Researcher: The target is a putative amidase domain-containing protein from Bacillales.

Target sequence: MEGDDVMYNRERAVAYANTYWNSHNPAFRFFRTDDCTNFISQCLYAGGFPMVGGRDRTKGWWYRQGRPDNWSYSWAVANSFYWFLRSRAQQVSRVEDLQLGDVICYDFEGDGRWNHSTIVTYKDENGQAYVNAHTNNSQYRYWPYQDSAAWTPRIKYAFFHIR

Starting minibinder: MAERTIEEIAAFLRRAGYSDATDEQLRRMARRIYENPEEAARAFAGRGHPPIREHARELLRRVNLSPEQRRILEEVFGR

Predicted starting complex, target first:
């Protein structure tokens, strides 16, 4: 196991999410119209979540700076990221089981196409979870996304505990 | 009468920043606001682009609303 002595640092992931929720880190490419997954991947990486792979864009989870930069689909595409987390993180059934630095994936239409990702950055006195995201840029947004015009009653959420 | 209030809440939402949402999307949001203002207030508590809560608060000062509409929208956006 790579980094056996290093656990995912939730405080660093959350700090990154709070630093860049309304801006972008120039060390990474910025996707003007669909940056949600790229942003969450950066937060996980800031917390020490290890990259996997580095050659095949359809495998692993990785970002490589260069001229040009290159990255796996799972790094920047919400649906690919969902399936990567299905294989790599612990999916839990209740939002109450998430901690700061954990991830929620969203399927707004309930049709099996996951299209948004967020990171938990705050829990209030009643245990309600709030998230940061890009596209649209959000800080401390209530996790169910009922304020999103895209929300439907068919929405599916996937809760991922990151280790 | 609930449907009229829901329509007025939907119109308010479009002016507050949901300018590109469909009528169906706004009506759905408005119905959730009408039926559970406390949970809706939680949904708008965060910061984002556009700053919907701030725009809504400003709009509340300028619009004519029925007492029911104002009570509901003040509960959701008045913080």
């Amino acid at each position: 196991m790579e980094g056996d002595d290093v656990m995912y640092n939730r405080e660093r992931a959350v700090a990154y999410a709070n630093t860049y929720w309304n801006s972008h880190n120039p060390a990474f490419r910025f996707f003007r119209t669909d940056d949600c997954t790229n942003f969450i991947s950066q937060c996980l990486y800031a917390g020490g979540f290890p990259m996997v792979g580095g050659r095949d864009r359809t495998k692993g989870w990785w970002y490589r700076q260069g001229r040009p930069d290159n990255w796996s689909y799972s790094w920047a595409v919400a649906n690919s990221f969902y399936w990567f987390l299905r294989s790599r993180a612990q999916q839990v059934s209740r939002v109450e089981d998430l901690q700061l630095g954990d991830v929620i994936c969203y399927d707004f239409e309930g049709d099996g196409r996951w299209n948004h990702s967020t990171i938990v950055t705050y829990k209030d006195e009643n245990g309600q979870a709030y998230v940061n995201a890009h596209t649209n840029n959000s800080q401390y947004r209530y996790w169910p996304y009922q304020d999103s015009a895209a929300w439907t009653p068919r929405i599916k959420y996937a809760f991922f505990h990151i280790r | 009468m609930a449907e009229r209030t829901i329509e007025e809440i939907a119109a308010f939402l479009r002016r507050a920043g949901y300018s590109d949402a469909t009528d169906e999307q706004l009506r759905r949001m408005a119905r959730r606001i009408y039926e559970n203002p406390e949970e809706a207030a939680r949904a708008f508590a965060g910061r984002g682009h556009p700053p919907i809560r701030e725009h809504a608060r400003e709009l509340l000062r300028r619009v004519n609303l029925s007492p029911e509409q104002r009570r509901i929208l003040e509960e959701v956006f008045g913080r």

All structures and binding outcomes here are computed predictions, not assay measurements.

What's the predicted binding outcome of Arg28Ser/Arg42Ile/Phe44His in the binder?

Modeller: A large reduction, so the starting design remains the incumbent. There, Arg28 in helix 2 hydrogen-bonds to the backbone of target Trp151. In helix 3, Arg42 rests against target Tyr130 and Tyr142, and Phe44 against target Asp147. The variant cannot be placed reliably, and no single substitution can be blamed.

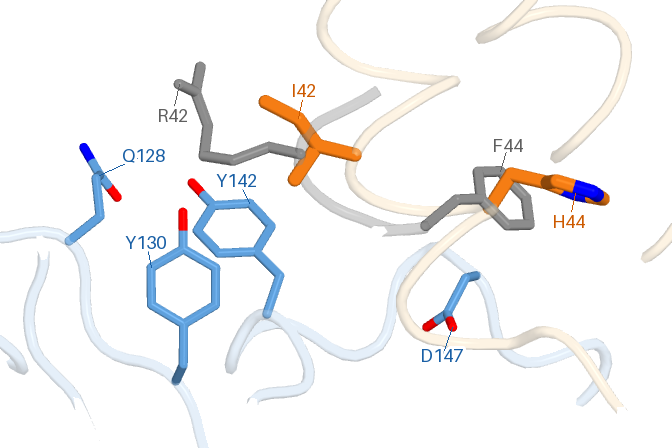
Arg42Ile/Phe44His overlaid on the earlier pose near target Gln128, Tyr130, Tyr142 and Asp147, with old side chains gray, new ones orange and target residues blue. Throughout, dashed lines are the polar contacts of just the one model drawn; the text follows the consensus of the predictions, so the two can differ.

Researcher: Does Arg32Gln/Glu39Leu/His49Ser strengthen or weaken the complex?

Modeller: It is predicted to weaken it greatly. In the incumbent, Arg32 lies against target Gln146 and Trp151, Glu39 hydrogen-bonds to that glutamine, and His49 on the binder's strand bonds to target Asn22 and the backbone of Asn137. Leucine's side chain cannot hydrogen-bond, and the other replacements are shorter, but without a dependable pose the cause is uncertain.

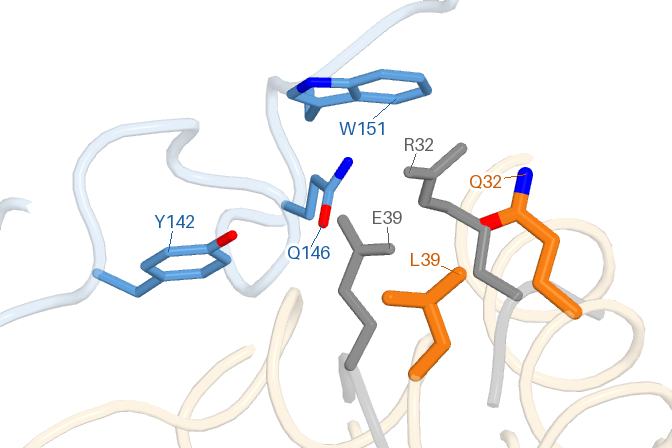
Arg32Gln/Glu39Leu overlaid on the earlier pose near target Tyr142, Gln146 and Trp151.

Researcher: Predict the outcome of Glu75Arg on complex formation.

Modeller: It is predicted to leave it essentially unaffected, and the incumbent stays. Neither residue at this helix 5 position keeps contact with the target, which probably explains why reversing the charge matters so little.

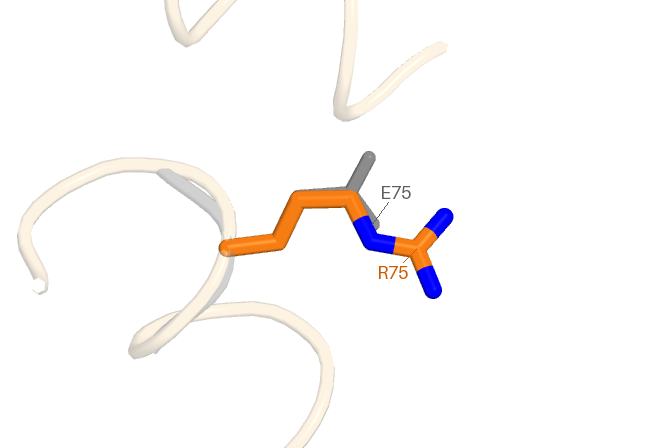
Glu75Arg, with the old binder overlaid on the new pose.

Researcher: Does the Ala43His variant lose affinity?

Modeller: No, it gains predicted affinity and becomes the incumbent. Ala43 in the binder's helix 3 only grazes target Tyr142 and Asp147. Histidine settles against both and reaches target Pro144 and Gln146, suggesting that its ring fills space the methyl group leaves open.

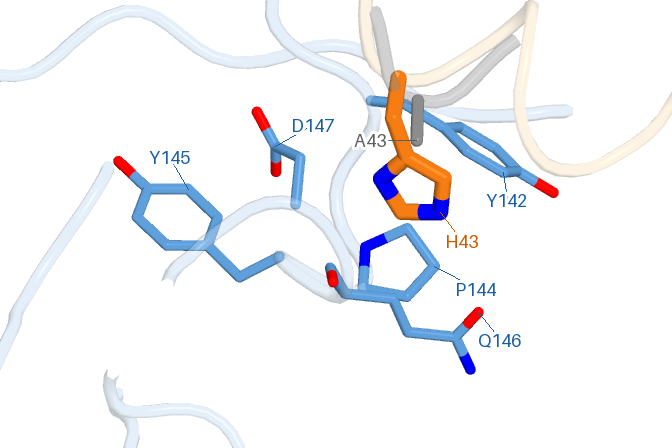
Ala43His beside target Tyr142, Pro144, Gln146 and Asp147.

Researcher: Which direction does binding move with Arg32Trp?

Modeller: Sharply downward in the prediction, so the incumbent stands. The binder's flexible arginine lies along target Gln146 and Trp151, whereas the variant has no trustworthy placement. A rigid indole may be hard to accommodate in these surroundings, where binder His43 also touches target Gln146.

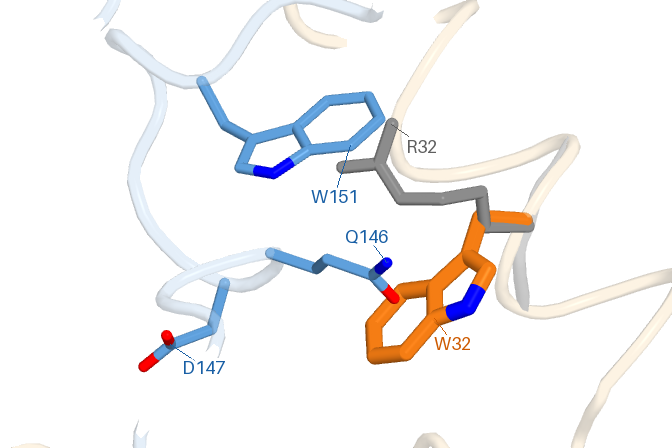
Arg32Trp overlaid on the earlier pose near target Gln146, Asp147 and Trp151.

Researcher: What's the binding outcome of Gln25Ile?

Modeller: A large predicted reduction. Gln25 in the binder's helix 2 sits against target Ala149 and hydrogen-bonds to its backbone. The variant's pose is unresolved, but isoleucine lacks the amide for that bond, a plausible reason for the loss.

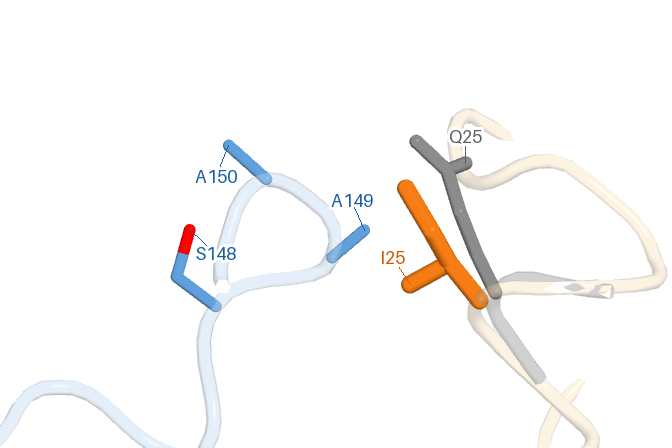
Gln25Ile overlaid on the earlier pose near target Ser148, Ala149 and Ala150.

Researcher: Does Arg28Gln strengthen or weaken the complex?

Modeller: It weakens the modelled complex severely. Binder Arg28 bonds to the backbone of target Trp151 and leans on that residue and target Pro153. No reliable arrangement emerges with glutamine. It can still donate hydrogen bonds, so arginine's reach or charge may be what counts.

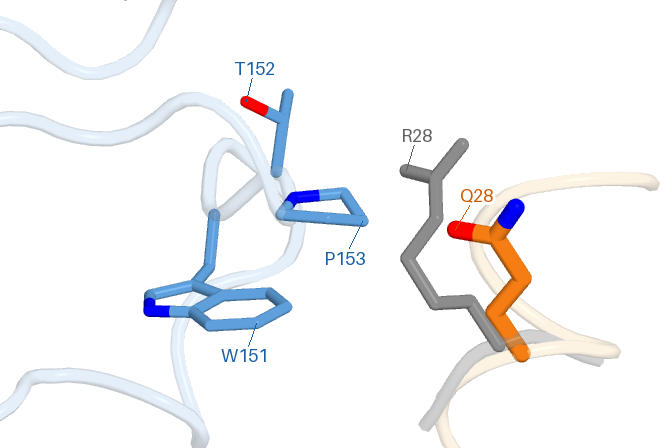
Arg28Gln overlaid on the earlier pose near target Trp151, Thr152 and Pro153.

Researcher: What do you predict for complex formation with Arg4Ala?

Modeller: It is predicted to be strongly disfavoured, leaving the incumbent unchanged. Arg4 in the binder's helix 1 has no lasting target contact, yet the variant cannot be positioned with confidence. The contacts don't explain this.

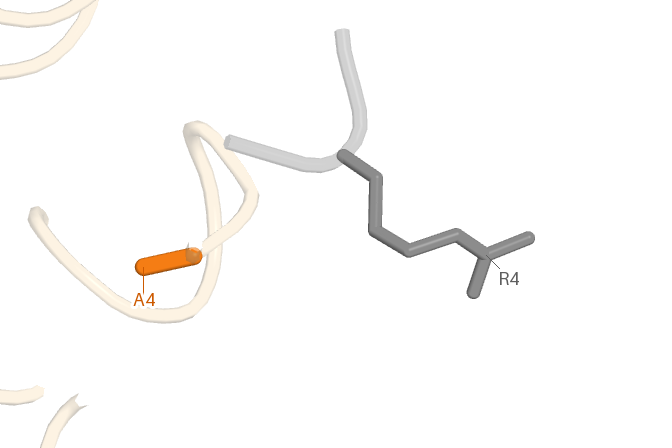
Arg4Ala overlaid on the earlier pose.

Researcher: Does the Ala21Ser variant lose affinity?

Modeller: Yes, predicted affinity is lost, so alanine stays. Either residue in this binder loop only brushes target Ala149. Elsewhere, binder Arg42 gains contact with target Gln128 and Tyr130, and binder His49 with target Asn136, so the contacts offer no clear reason for the decline.

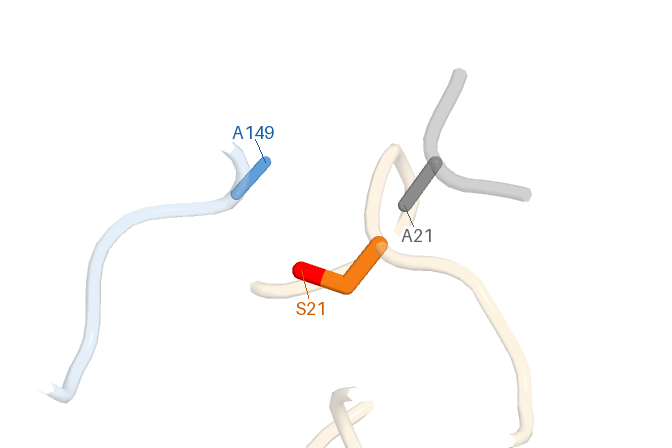
Ala21Ser beside target Ala149.

Researcher: Which way does binding move with Arg47Tyr?

Modeller: Steeply downward, as computed. Arg47 on the binder's strand lies against target Trp21 and hydrogen-bonds to target Gln139, both between backbones and through a side-chain bond. Tyrosine yields no dependable pose. It could in principle keep the backbone pairing, so the loss may reflect how well arginine combines polar bonding with a flat, charged group suited to an aromatic neighbour.

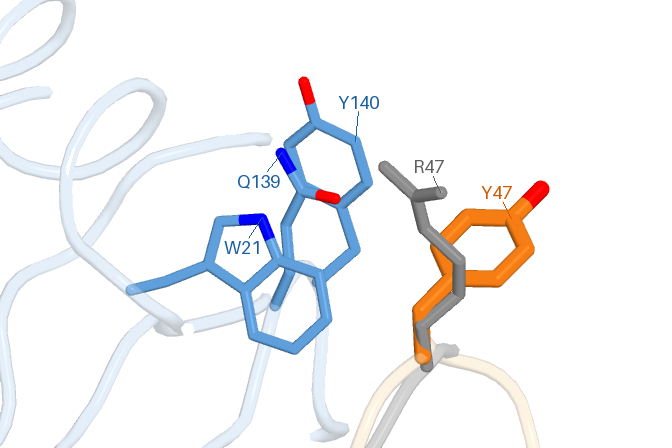
Arg47Tyr beside target Trp21, Gln139 and Tyr140.

Researcher: What's the binding outcome of Arg4Ala/Arg32Trp/His43Ser?

Modeller: A large predicted improvement, making this the incumbent. Binder Trp32 gives up arginine's contact with target Trp151, but hydrogen-bonds to target Gln146 and fits against it and Asp147. Binder Ser43 keeps only target Asp147 among histidine's partners, and position 4 still has no steady contact. Binder Arg28 now bonds to the backbone of target Gln146 and Ser148, while binder Glu39 meets target Tyr142.

Arg4Ala and Arg32Trp each fare badly alone alongside His43. Perhaps the smaller serine makes room for the indole, but this round cannot credit any one substitution.

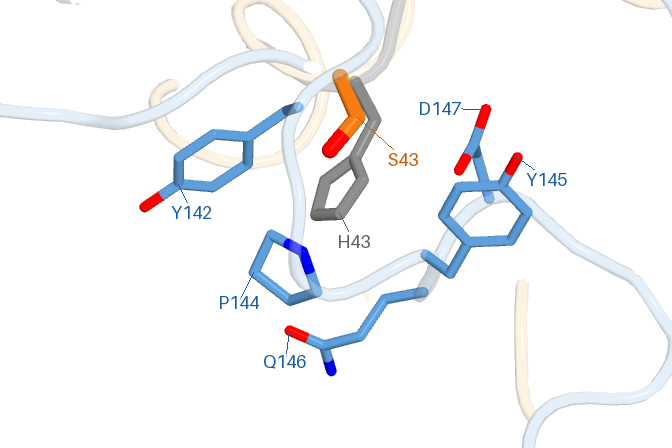
His43Ser beside target Tyr142, Pro144, Gln146 and Asp147.

Researcher: Does Arg28Tyr/Glu39Leu/His49Glu strengthen or weaken the complex?

Modeller: It is expected to weaken it greatly. Binder Tyr28 touches target Trp151 and Pro153 but loses arginine's backbone bonds. Leu39 preserves the contact with target Tyr142. Glu49 keeps the backbone pairing with target Asn137 but loses the incumbent histidine's contact with target Arg141 and bond to target Asp147, which may repel a glutamate.

Other contacts shift too: binder Tyr18 comes against target Ala149, for example, while binder Gln25 no longer rests there. The lost hydrogen bonds are plausible causes, though their effects cannot be separated.

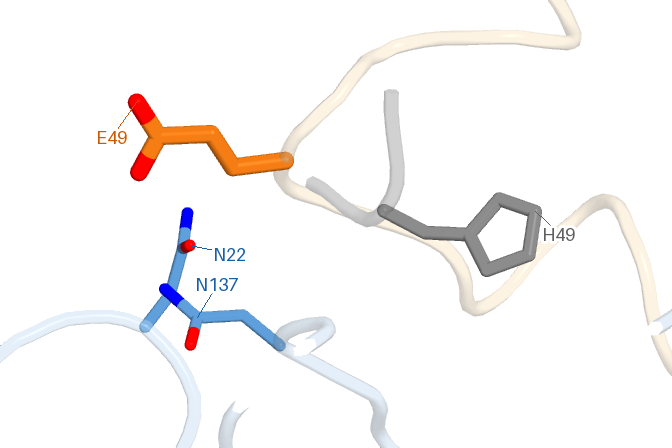
His49Glu near target Asn22 and Asn137, with the old binder overlaid on the new pose.

Researcher: Predict the effect of Trp32Leu on complex formation.

Modeller: It is predicted to be heavily disfavoured, so tryptophan stays. Leucine still touches target Gln146 but loses the hydrogen bond to it and the contact with target Asp147. Hydrophobicity alone seems insufficient: in this background, the indole's breadth and NH group probably both help.

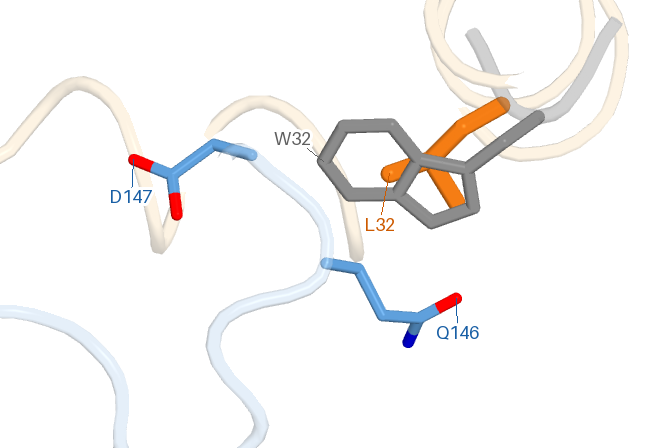
Trp32Leu beside target Gln146 and Asp147.

Researcher: Does the Phe44Leu variant lose affinity?

Modeller: Yes, modelled affinity falls. Binder Phe44 rests against target Asp147, whereas leucine holds no steady contact, presumably for lack of reach. Binder Arg47 settles more closely against target Gln139, apparently without compensating.

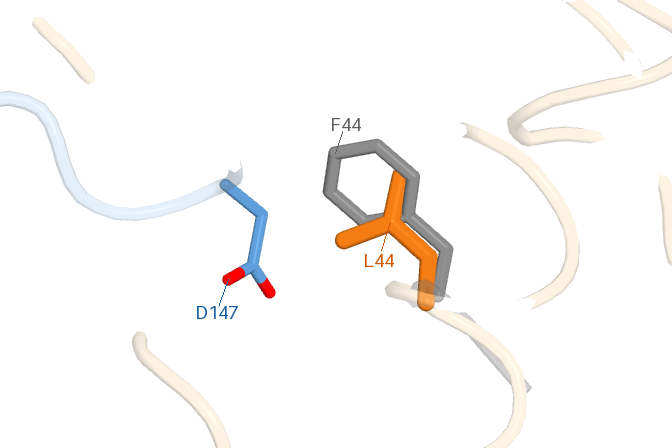
Phe44Leu beside target Asp147.

Researcher: Which direction does binding move with Glu8Ile?

Modeller: Upward in the prediction, and the variant becomes the incumbent. Neither residue at this helix 1 position steadily touches the target, so the contacts leave the gain unexplained.

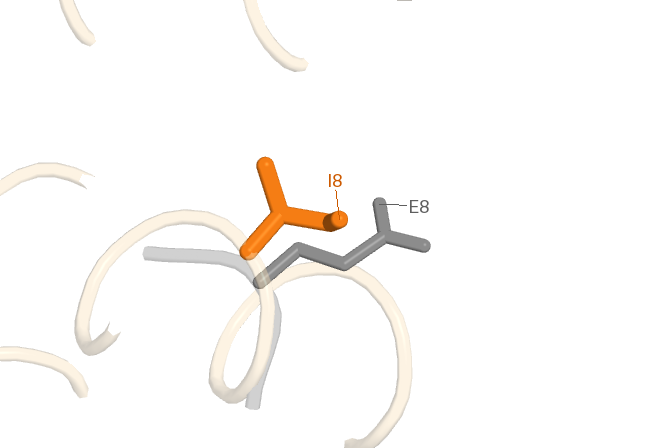
Glu8Ile in the binder.

Researcher: Which design is best overall?

Modeller: The one carrying Arg4Ala/Glu8Ile/Arg32Trp/Ala43Ser relative to the start. It is predicted to bind far better, with a confidently modelled interface.

Its sequence: MAEATIEIIAAFLRRAGYSDATDEQLRRMARWIYENPEEAARSFAGRGHPPIREHARELLRRVNLSPEQRRILEEVFGR

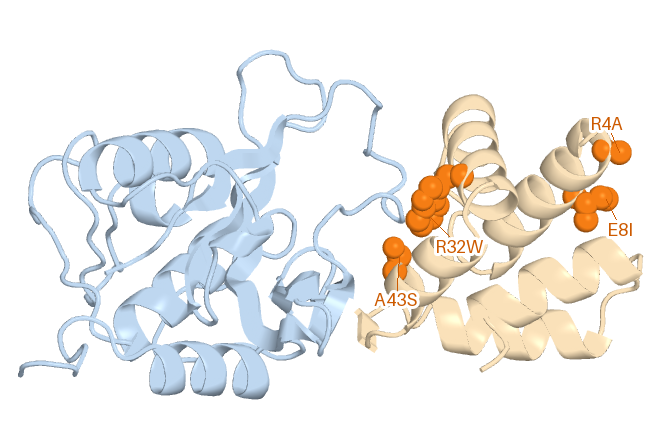
The final complex, with the target pale blue, the binder pale orange and side chains that differ from the start as orange spheres.

Researcher: What does this target want from a binder?

Modeller: The predictions favour hydrogen bonds to the target loop from Gln146 to Trp151, especially its backbone. Binder Tyr18 supplies a hydroxyl for target Asp147, Gln25 an amide for target Ala149, and Arg28 a long, charged donor for target Gln146 and Ser148. Binder Met29 and the aromatic Phe44 add close contact with that loop, while Glu39, Arg42 and Ser43 cover target Tyr142.

They also favour a binder strand paired with target Asn137 and Gln139 through His49 and Arg47, with the arginine against target Trp21.

Tryptophan at binder position 32 is favoured together with Ser43 and Ala4, but not as a lone substitution alongside His43, so these positions are best judged in combination. The predictions argue against leucine at 32 or 44, removing the amide at 25, and replacing the arginines at 28 or 47. Positions without steady target contact, such as binder 4 and 8, can still shift predicted binding.